# Fitting a minibinder to the helical face of a globin

A protein surface that mixes nonpolar and charged groups poses two problems at once: a binder must cover the hydrocarbon while leaving the polar groups with either water or a new partner. The target here, a bacterial-like globin family protein from Methyloversatilis, presents such a surface to an 89-residue minibinder. All structures and binding effects described below come from computation rather than experiment.

Target sequence: MTSGATRPPSMFQQIGGEAPLRRLVNAFYDIVETHPDGAPVHALHQHGFGVAHLREAQFEFLCGFLGGPRYYAERMGHANLRQMHAHVAISQEEIVSWLRCMVHAIEATDIPMDVAPKLMQHLTRAAEALKNRP

Starting binder: MKKYVKDKSTSGFFELLDEFREFLRGIPELYKGDPLAKELVIIYKDFLVKSAEKIKTALLEKADPEEKIELKKRFKEFKKELDEDEKLA

Co-folded model of the target and the binder:
Amino acid sequence: MTSGATRPPSMFQQIGGEAPLRRLVNAFYDIVETHPDGAPVHALHQHGFGVAHLREAQFEFLCGFLGGPRYYAERMGHANLRQMHAHVAISQEEIVSWLRCMVHAIEATDIPMDVAPKLMQHLTRAAEALKNRP
Amino acid sequence: MKKYVKDKSTSGFFELLDEFREFLRGIPELYKGDPLAKELVIIYKDFLVKSAEKIKTALLEKADPEEKIELKKRFKEFKKELDEDEKLA
Repeated sequence: MTSGATRPPSMFQQIGGEAPLRRLVNAFYDIVETHPDGAPVHALHQHGFGVAHLREAQFEFLCGFLGGPRYYAERMGHANLRQMHAHVAISQEEIVSWLRCMVHAIEATDIPMDVAPKLMQHLTRAAEALKNRP
Repeated sequence: MKKYVKDKSTSGFFELLDEFREFLRGIPELYKGDPLAKELVIIYKDFLVKSAEKIKTALLEKADPEEKIELKKRFKEFKKELDEDEKLA
């Protein structure tokens, strides 16, 4: 066993692994594209990367970030999302938009209710790591 | 606290909600001087209210009439505390 054999279950394990996380990420992007709260993030996506690439990239990153397989680091050679976003202005508006859309996505999917508050704490730390403007 | 419904998972839900409430109360200091703090308090309060409602519904489904009264009272108190926390942010 790699990371979880001698420790409390990871957040990744607590949400149920890859399938629930993929459903969450897919719901998140659908919400970004359709919900008013998503407009700031949607604008970034339209100018930075194709949507399909973003779904897979965010899924891969969150797997590793939450204590699961480190797909993003293996594919990219590192997991430095801050470095990858150095050329994109990410301010309070985008962070708020992202987190609100994640709340909607958690509500729209089957993330266990005894896990969802802790998941939100972890997602906030991920969003913090990307903020590079006031 | 009687563990509310004689169930360790019930006590665990309130411990989780209280832990997240304490995180929310720490946001103003953690993000001192950043306007993001105000928005985070709003987002987390809204999320925590919704999470508590889901937990309340699940617990009430299993509860007998006397337990329902106690649970409804405890969740009402929890929401009142959250509203007060938001005012302090």

Initially, the binder's first helix sets F20, F23 and Y31 against target P117, Q121 and E128, respectively. Its second helix covers target V96 and R100 with I43, and M120 with Y44 and F47. Each mutant is compared with the parent sequence, meaning the best design so far.

## L36Q/I43M/K54R

Per the model, L36Q/I43M/K54R probably leaves recognition of the target intact. All three substitutions lie in the second helix. As the binder shifts, Q36 trades target Q92 and I95 for V96, M43 leaves V96 to lie along R100, V103 and H104, and R54 settles on M113. Binder D34 loses its salt bridge to target K131. Gains and losses apparently balance, and the parent sequence stands.

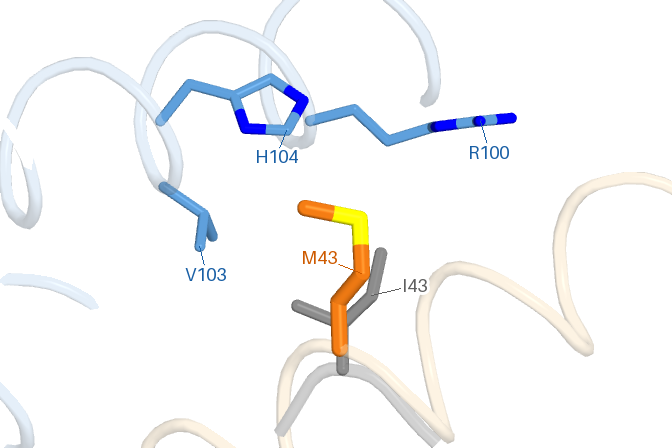
I43M beside target R100, V103 and H104, with the old binder overlaid on the new pose, the old side chain gray, the new one orange and target residues blue. Dashes in these pictures mark polar contacts in a single prediction; the discussion ignores those that don't recur across predictions.

## F20Y/I42T/I43R

The F20Y/I42T/I43R mutant and the parent sequence are predicted to bind about equally. Binder Y20 keeps a ring on target P117, while T42 gives up only a glancing contact with R100. Binder R43 abandons the isoleucine's packing against target V96 and R100 and merely grazes H104. The shifted pose brings binder F23 onto target M120, which may help compensate. Nothing is carried forward.

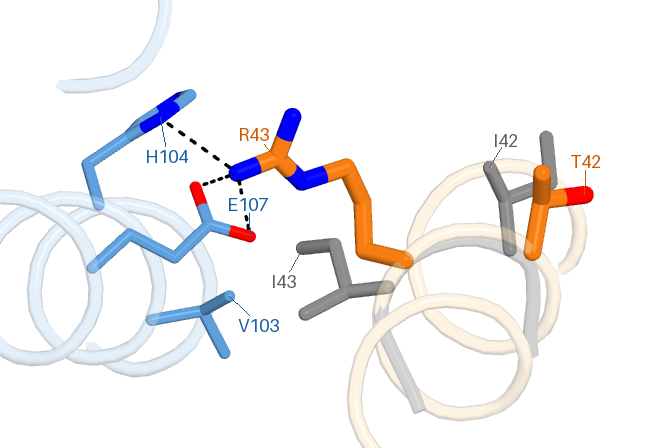
I43R and I42T near target V103, H104 and E107, with the old binder overlaid on the new pose.

## E19I/F20I/I42Y

Carrying E19I/F20I/I42Y, the binder is expected to attach with about equal firmness. In the first helix, shrinking F20 to isoleucine loosens contact with target P117, but I19, replacing a glutamate that only brushed target K118, takes over that packing. One nonpolar neighbor seems able to stand in for another. Binder position 42 still only skims target R100. The parent sequence is retained.

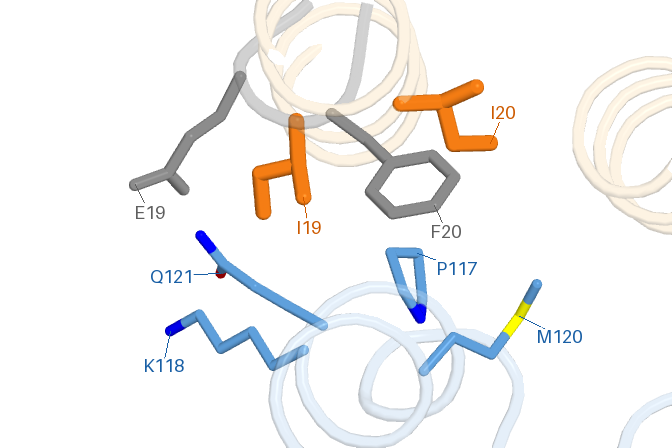
F20I and E19I beside target P117, K118, M120 and Q121.

## E19D/F20L/P35L

Consider E19D/F20L/P35L, which tends to leave predicted binding alone. Binder L20 covers target P117 as phenylalanine does, suggesting that this contact needs no aromatic ring. The shorter D19 loses a marginal contact with target K118, and binder L35 remains peripheral, brushing target Q92 and K131. These substitutions are set aside.

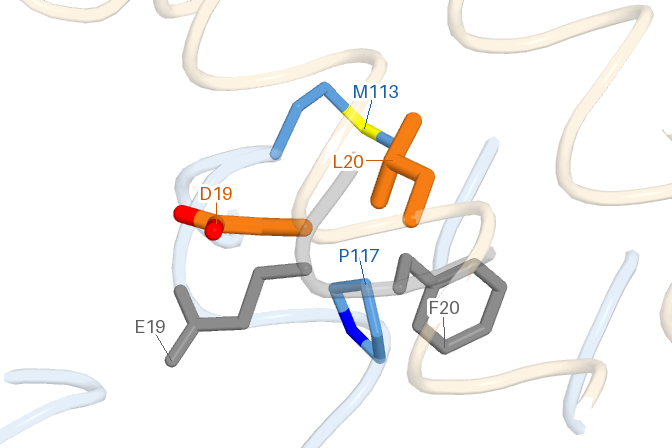
F20L and E19D near target M113 and P117, with the old binder overlaid on the new pose.

## I43S

According to the model, I43S probably enhances recognition of the target. In the second helix, isoleucine presses against target V96 and R100, whereas serine hydrogen bonds to R100. The binder shifts, bringing its F23 onto target M120 and its Y31 and D34 onto target Q92, although some packing on I95 and V96 is lost. A small hydroxyl-bearing residue plausibly gives the arginine both room and a polar partner. I43S enters the parent sequence.

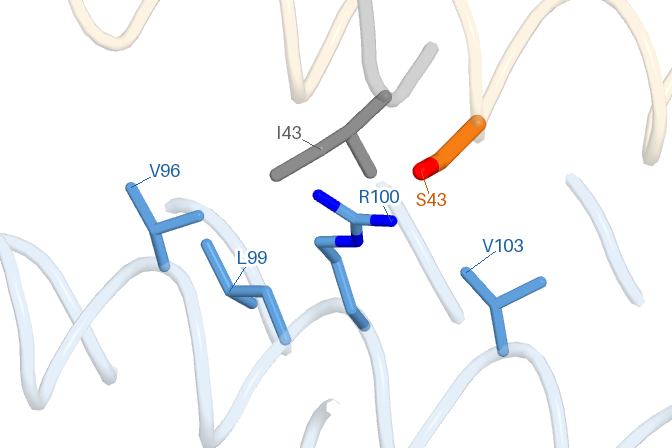
I43S among target V96, L99, R100 and V103.

## Y4F/F23Y

Against this new parent sequence, the Y4F/F23Y mutant is predicted to bind more weakly. Binder loop residue 4 leaves target Q14 and P112 and only grazes D114, which loses its salt bridge with binder K8. In the first helix, Y23 keeps the packing against target M120 and Q121 and adds a hydrogen bond to T124. This mutant alone cannot separate the two effects, and neither substitution is kept.

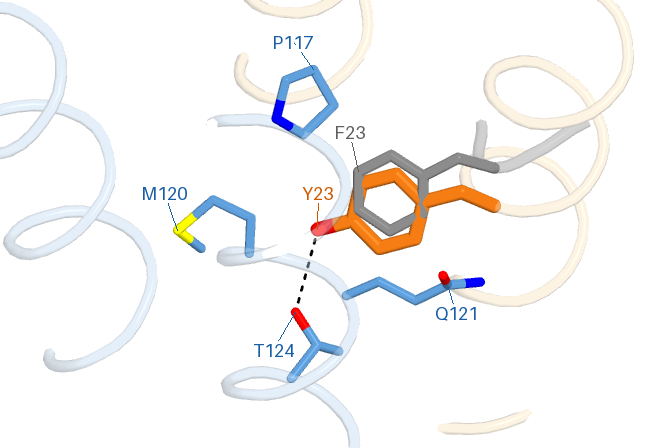
F23Y in the double mutant, beside target P117, M120, Q121 and T124.

## F23Y

With F23Y alone, the binder is expected to attach less firmly. The ring still lies on target M120 and Q121, and the tyrosine adds hydrogen bonds to the M120 backbone and T124. These contacts do not explain the decline. One possibility is that accommodating the hydroxyl and stripping away its water cost more than the bonds repay. The parent sequence keeps F23.

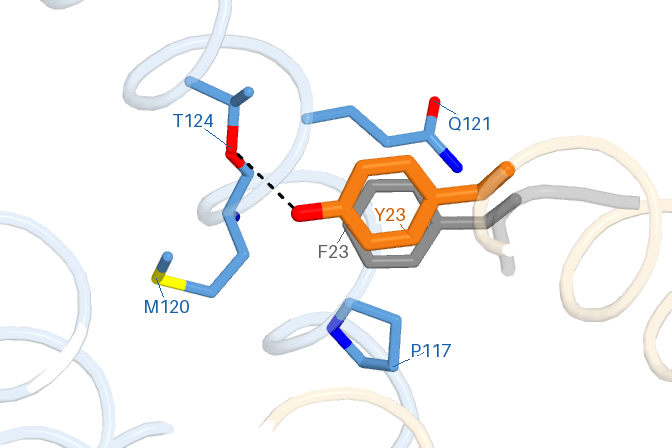
F23Y alone, beside target P117, M120, Q121 and T124.

## L40A/L48I/K50E

Consider L40A/L48I/K50E, which greatly worsens predicted binding. In the parent's second helix, L40 rests on target V96 and L99, L48 rests on P117, and K50 just reaches E107. The mutant cannot be placed reliably, so its contacts are unknown. Alanine may leave a hydrophobic gap, and glutamate may repel target E107, but neither effect is isolated. The mutant is discarded.

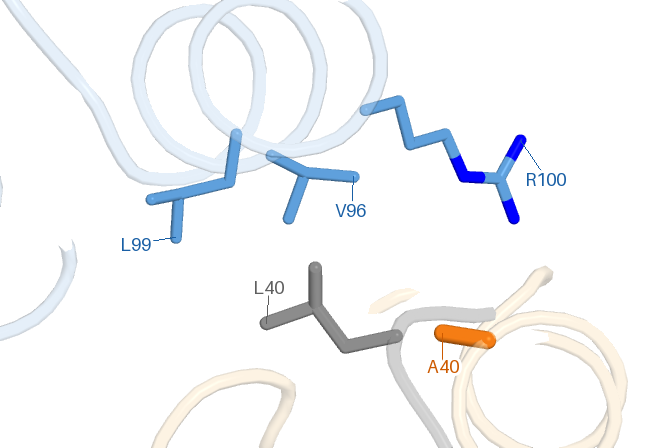
L40A with target V96, L99 and R100.

## F23T/L40E

Per the model, F23T/L40E probably impairs recognition severely. No dependable bound arrangement emerges. Threonine removes the binder ring that covers target M120 and Q121, while glutamate puts a charge where leucine meets the nonpolar target residues V96 and L99. Lost packing, the cost of burying a carboxylate, or both could be responsible. The parent sequence is unchanged.

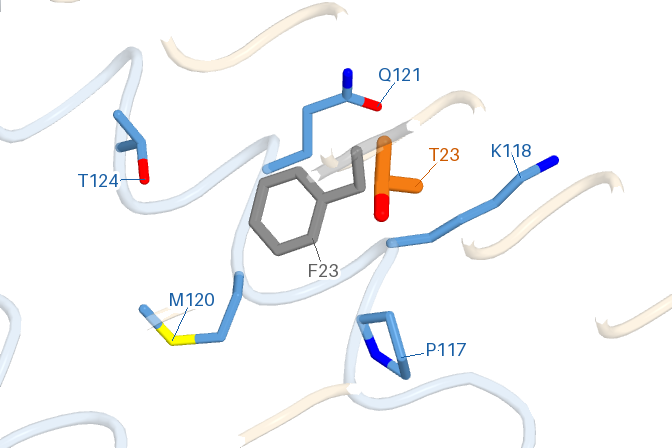
F23T with target P117, K118, M120, Q121 and T124.

## V5Q/Y44R/K54E

Compared with the parent sequence, V5Q/Y44R/K54E is computed to bind far more weakly. Originally, binder loop residue V5 skims target M113 and D114, and binder K54 lies on M113. Binder Y44 covers target V103 and M120 and hydrogen bonds to T124. A flexible, charged arginine may be a poor replacement for that ring, but with three changes and no trustworthy pose, the cause remains uncertain. None is adopted.

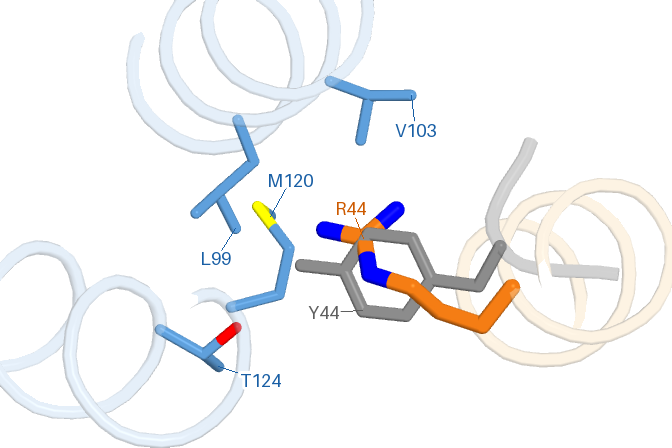
Y44R with target L99, V103, M120 and T124.

## Y4F/Y31F

Carrying Y4F/Y31F, the binder is predicted to attach more firmly. At the end of the first helix, F31 forfeits the tyrosine's hydrogen bond to target E128 but extends its packing from Q92 and E128 to I95 and T124. Binder F4 lets go of the target, and the salt bridge from binder K8 to target D114 disappears. Broader packing by the nonpolar F31 ring is a plausible explanation, although Y31F is not tested alone. Both substitutions join the parent sequence.

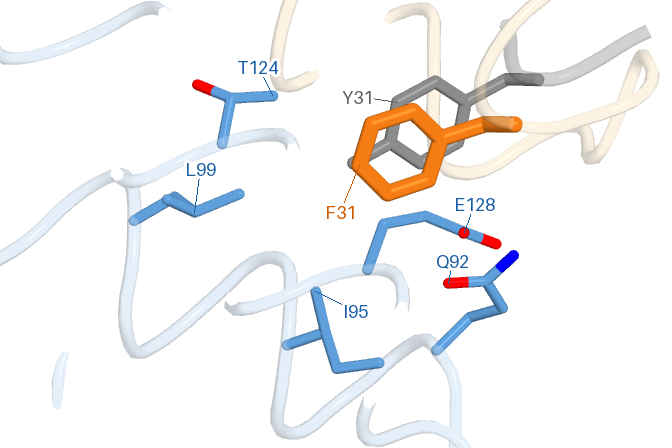
Y31F among target Q92, I95, L99, T124 and E128.

## F23Y/L36Q/R74H

Consider F23Y/L36Q/R74H, which tends to worsen modelled binding. Binder Y23 leaves target M120 and lies against P117, K118 and Q121. Binder Q36 loses the leucine's contact with target Q92 but stays on E93, adding a hydrogen bond to its backbone. Position 74, in the binder's third helix, makes no lasting target contact in either form. The parent sequence stands.

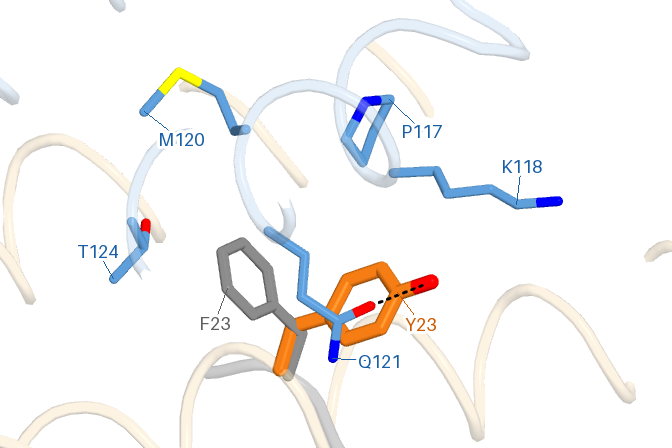
F23Y in the triple mutant, beside target P117, K118, M120, Q121 and T124.

## F23Y/L30I

The model indicates that F23Y/L30I probably impairs recognition. Binder I30 touches the same target residues as leucine: T124, R125 and E128. Binder Y23 again moves from target M120 toward P117 and K118. Meanwhile, binder E39 loses its salt bridge to target R100, and binder Y44 exchanges its contacts with target V103 and T124 for a hydrogen bond to the P117 backbone. Suspicion falls on F23Y, given its earlier behavior. Neither change is kept.

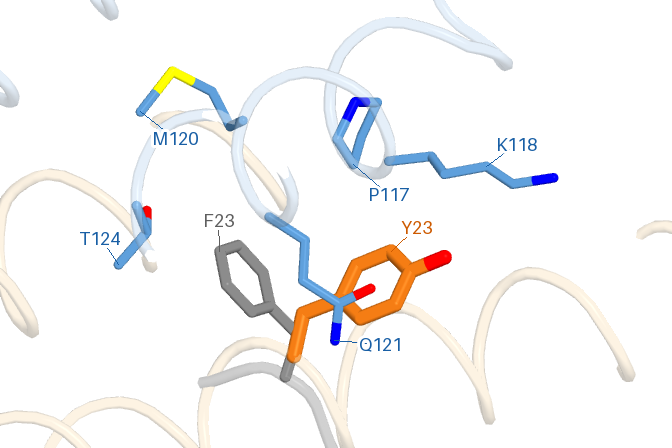
F23Y in the F23Y/L30I mutant, beside target P117, K118, M120, Q121 and T124.

## F23Y on the Y4F/Y31F/I43S parent

Set against the current parent sequence, the single F23Y mutant is predicted to bind more weakly. Binder Y23 retains target M120 and Q121 and again hydrogen bonds to the M120 backbone and T124. Tyrosine is thus disfavored in two backgrounds, consistent with a hydroxyl that is costly to accommodate even when it finds partners. F23 stays.

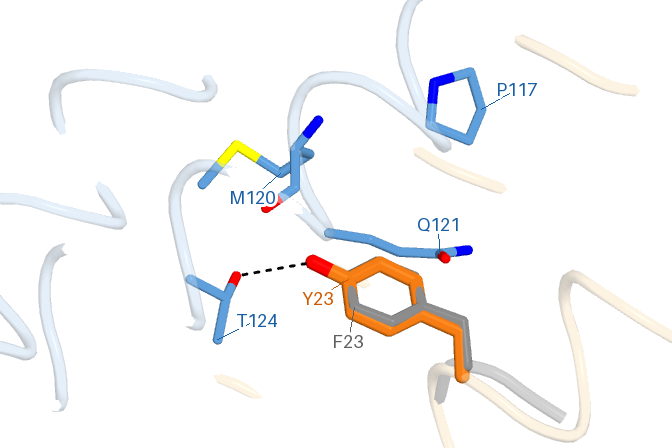
The single substitution F23Y beside target P117, M120, Q121 and T124.

## S43M

Bearing S43M, the binder is expected to attach less firmly. Methionine spreads across target R100, V103 and H104 but cannot keep the serine's hydrogen bond to R100. Binder E39 also loses its salt bridge to that arginine, and binder F47 loses contact with target P117. As with isoleucine, extra nonpolar bulk seems worth less here than a compact polar partner. S43 is retained.

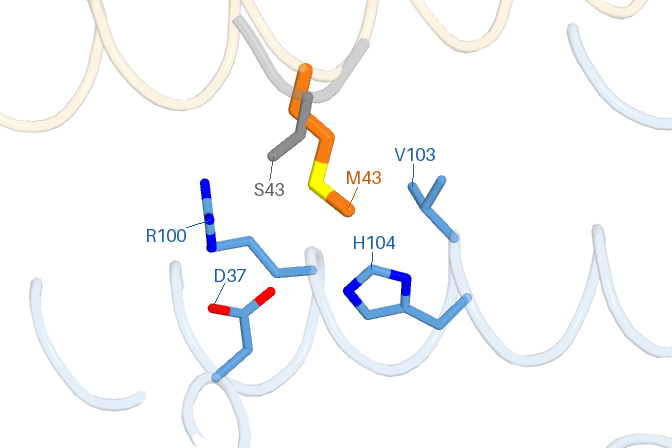
S43M near target D37, R100, V103 and H104.

## L40F/F47L/L48I

Consider L40F/F47L/L48I, which tends to improve predicted binding. Along the second helix, the larger F40 leaves target V96, keeps L99 and reaches M120 and T124. The smaller L47 gives up target V103, I106, E107 and P117, retains A116 and M120, and gains M113. Binder I48 stays on target P117, whose backbone now accepts a hydrogen bond from binder Y44 as that tyrosine releases target T124. Relocating the aromatic bulk may improve the fit, but no single substitution can be credited. All three are kept.

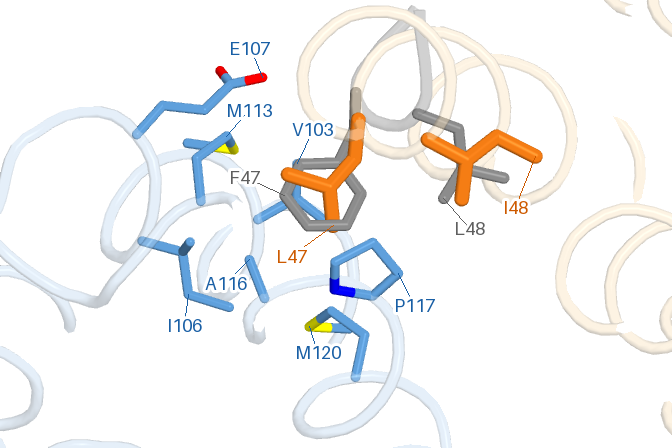
F47L and L48I among target V103, I106, E107, M113, A116, P117 and M120.

## The Y4F/Y31F/L40F/I43S/F47L/L48I design

The best design overall combines these six substitutions. It is predicted to bind far better than the starting binder, and its interface is modelled with confidence.

Final binder: MKKFVKDKSTSGFFELLDEFREFLRGIPELFKGDPLAKEFVISYKDLIVKSAEKIKTALLEKADPEEKIELKKRFKEFKKELDEDEKLA

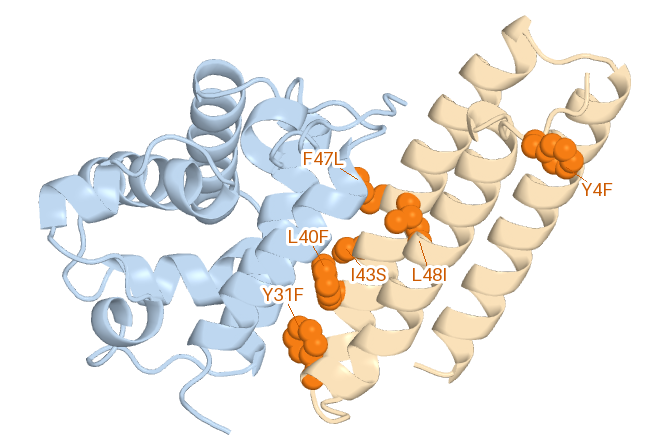
The final complex, with the target pale blue, the binder pale orange and side chains that differ from the start as orange spheres.

## What this target wants from a binder

The predictions favor phenylalanine at binder positions 23, 31 and 40, together covering target I95, V96, L99, M120, Q121 and T124. Aliphatic residues at binder positions 47 and 48 extend this nonpolar surface over target M113, A116 and P117, while binder Y44 supplies both packing and hydrogen bonds. The choices at 31, 40, 47 and 48 are supported only in combination. Binder position 20 appears to accept several hydrophobic shapes.

Around this core, the predictions favor a small polar residue at binder position 43, where serine shares target R100 with binder E39. Salt bridges from binder E19 to target K118 and from binder K50 to target E107 complete the rim.

The predictions disfavor tyrosine at binder position 23 and bulky nonpolar residues at 43. The largest predicted losses come from combinations that put small or charged residues at binder positions 23, 40 or 44, so these are best kept large and mostly nonpolar.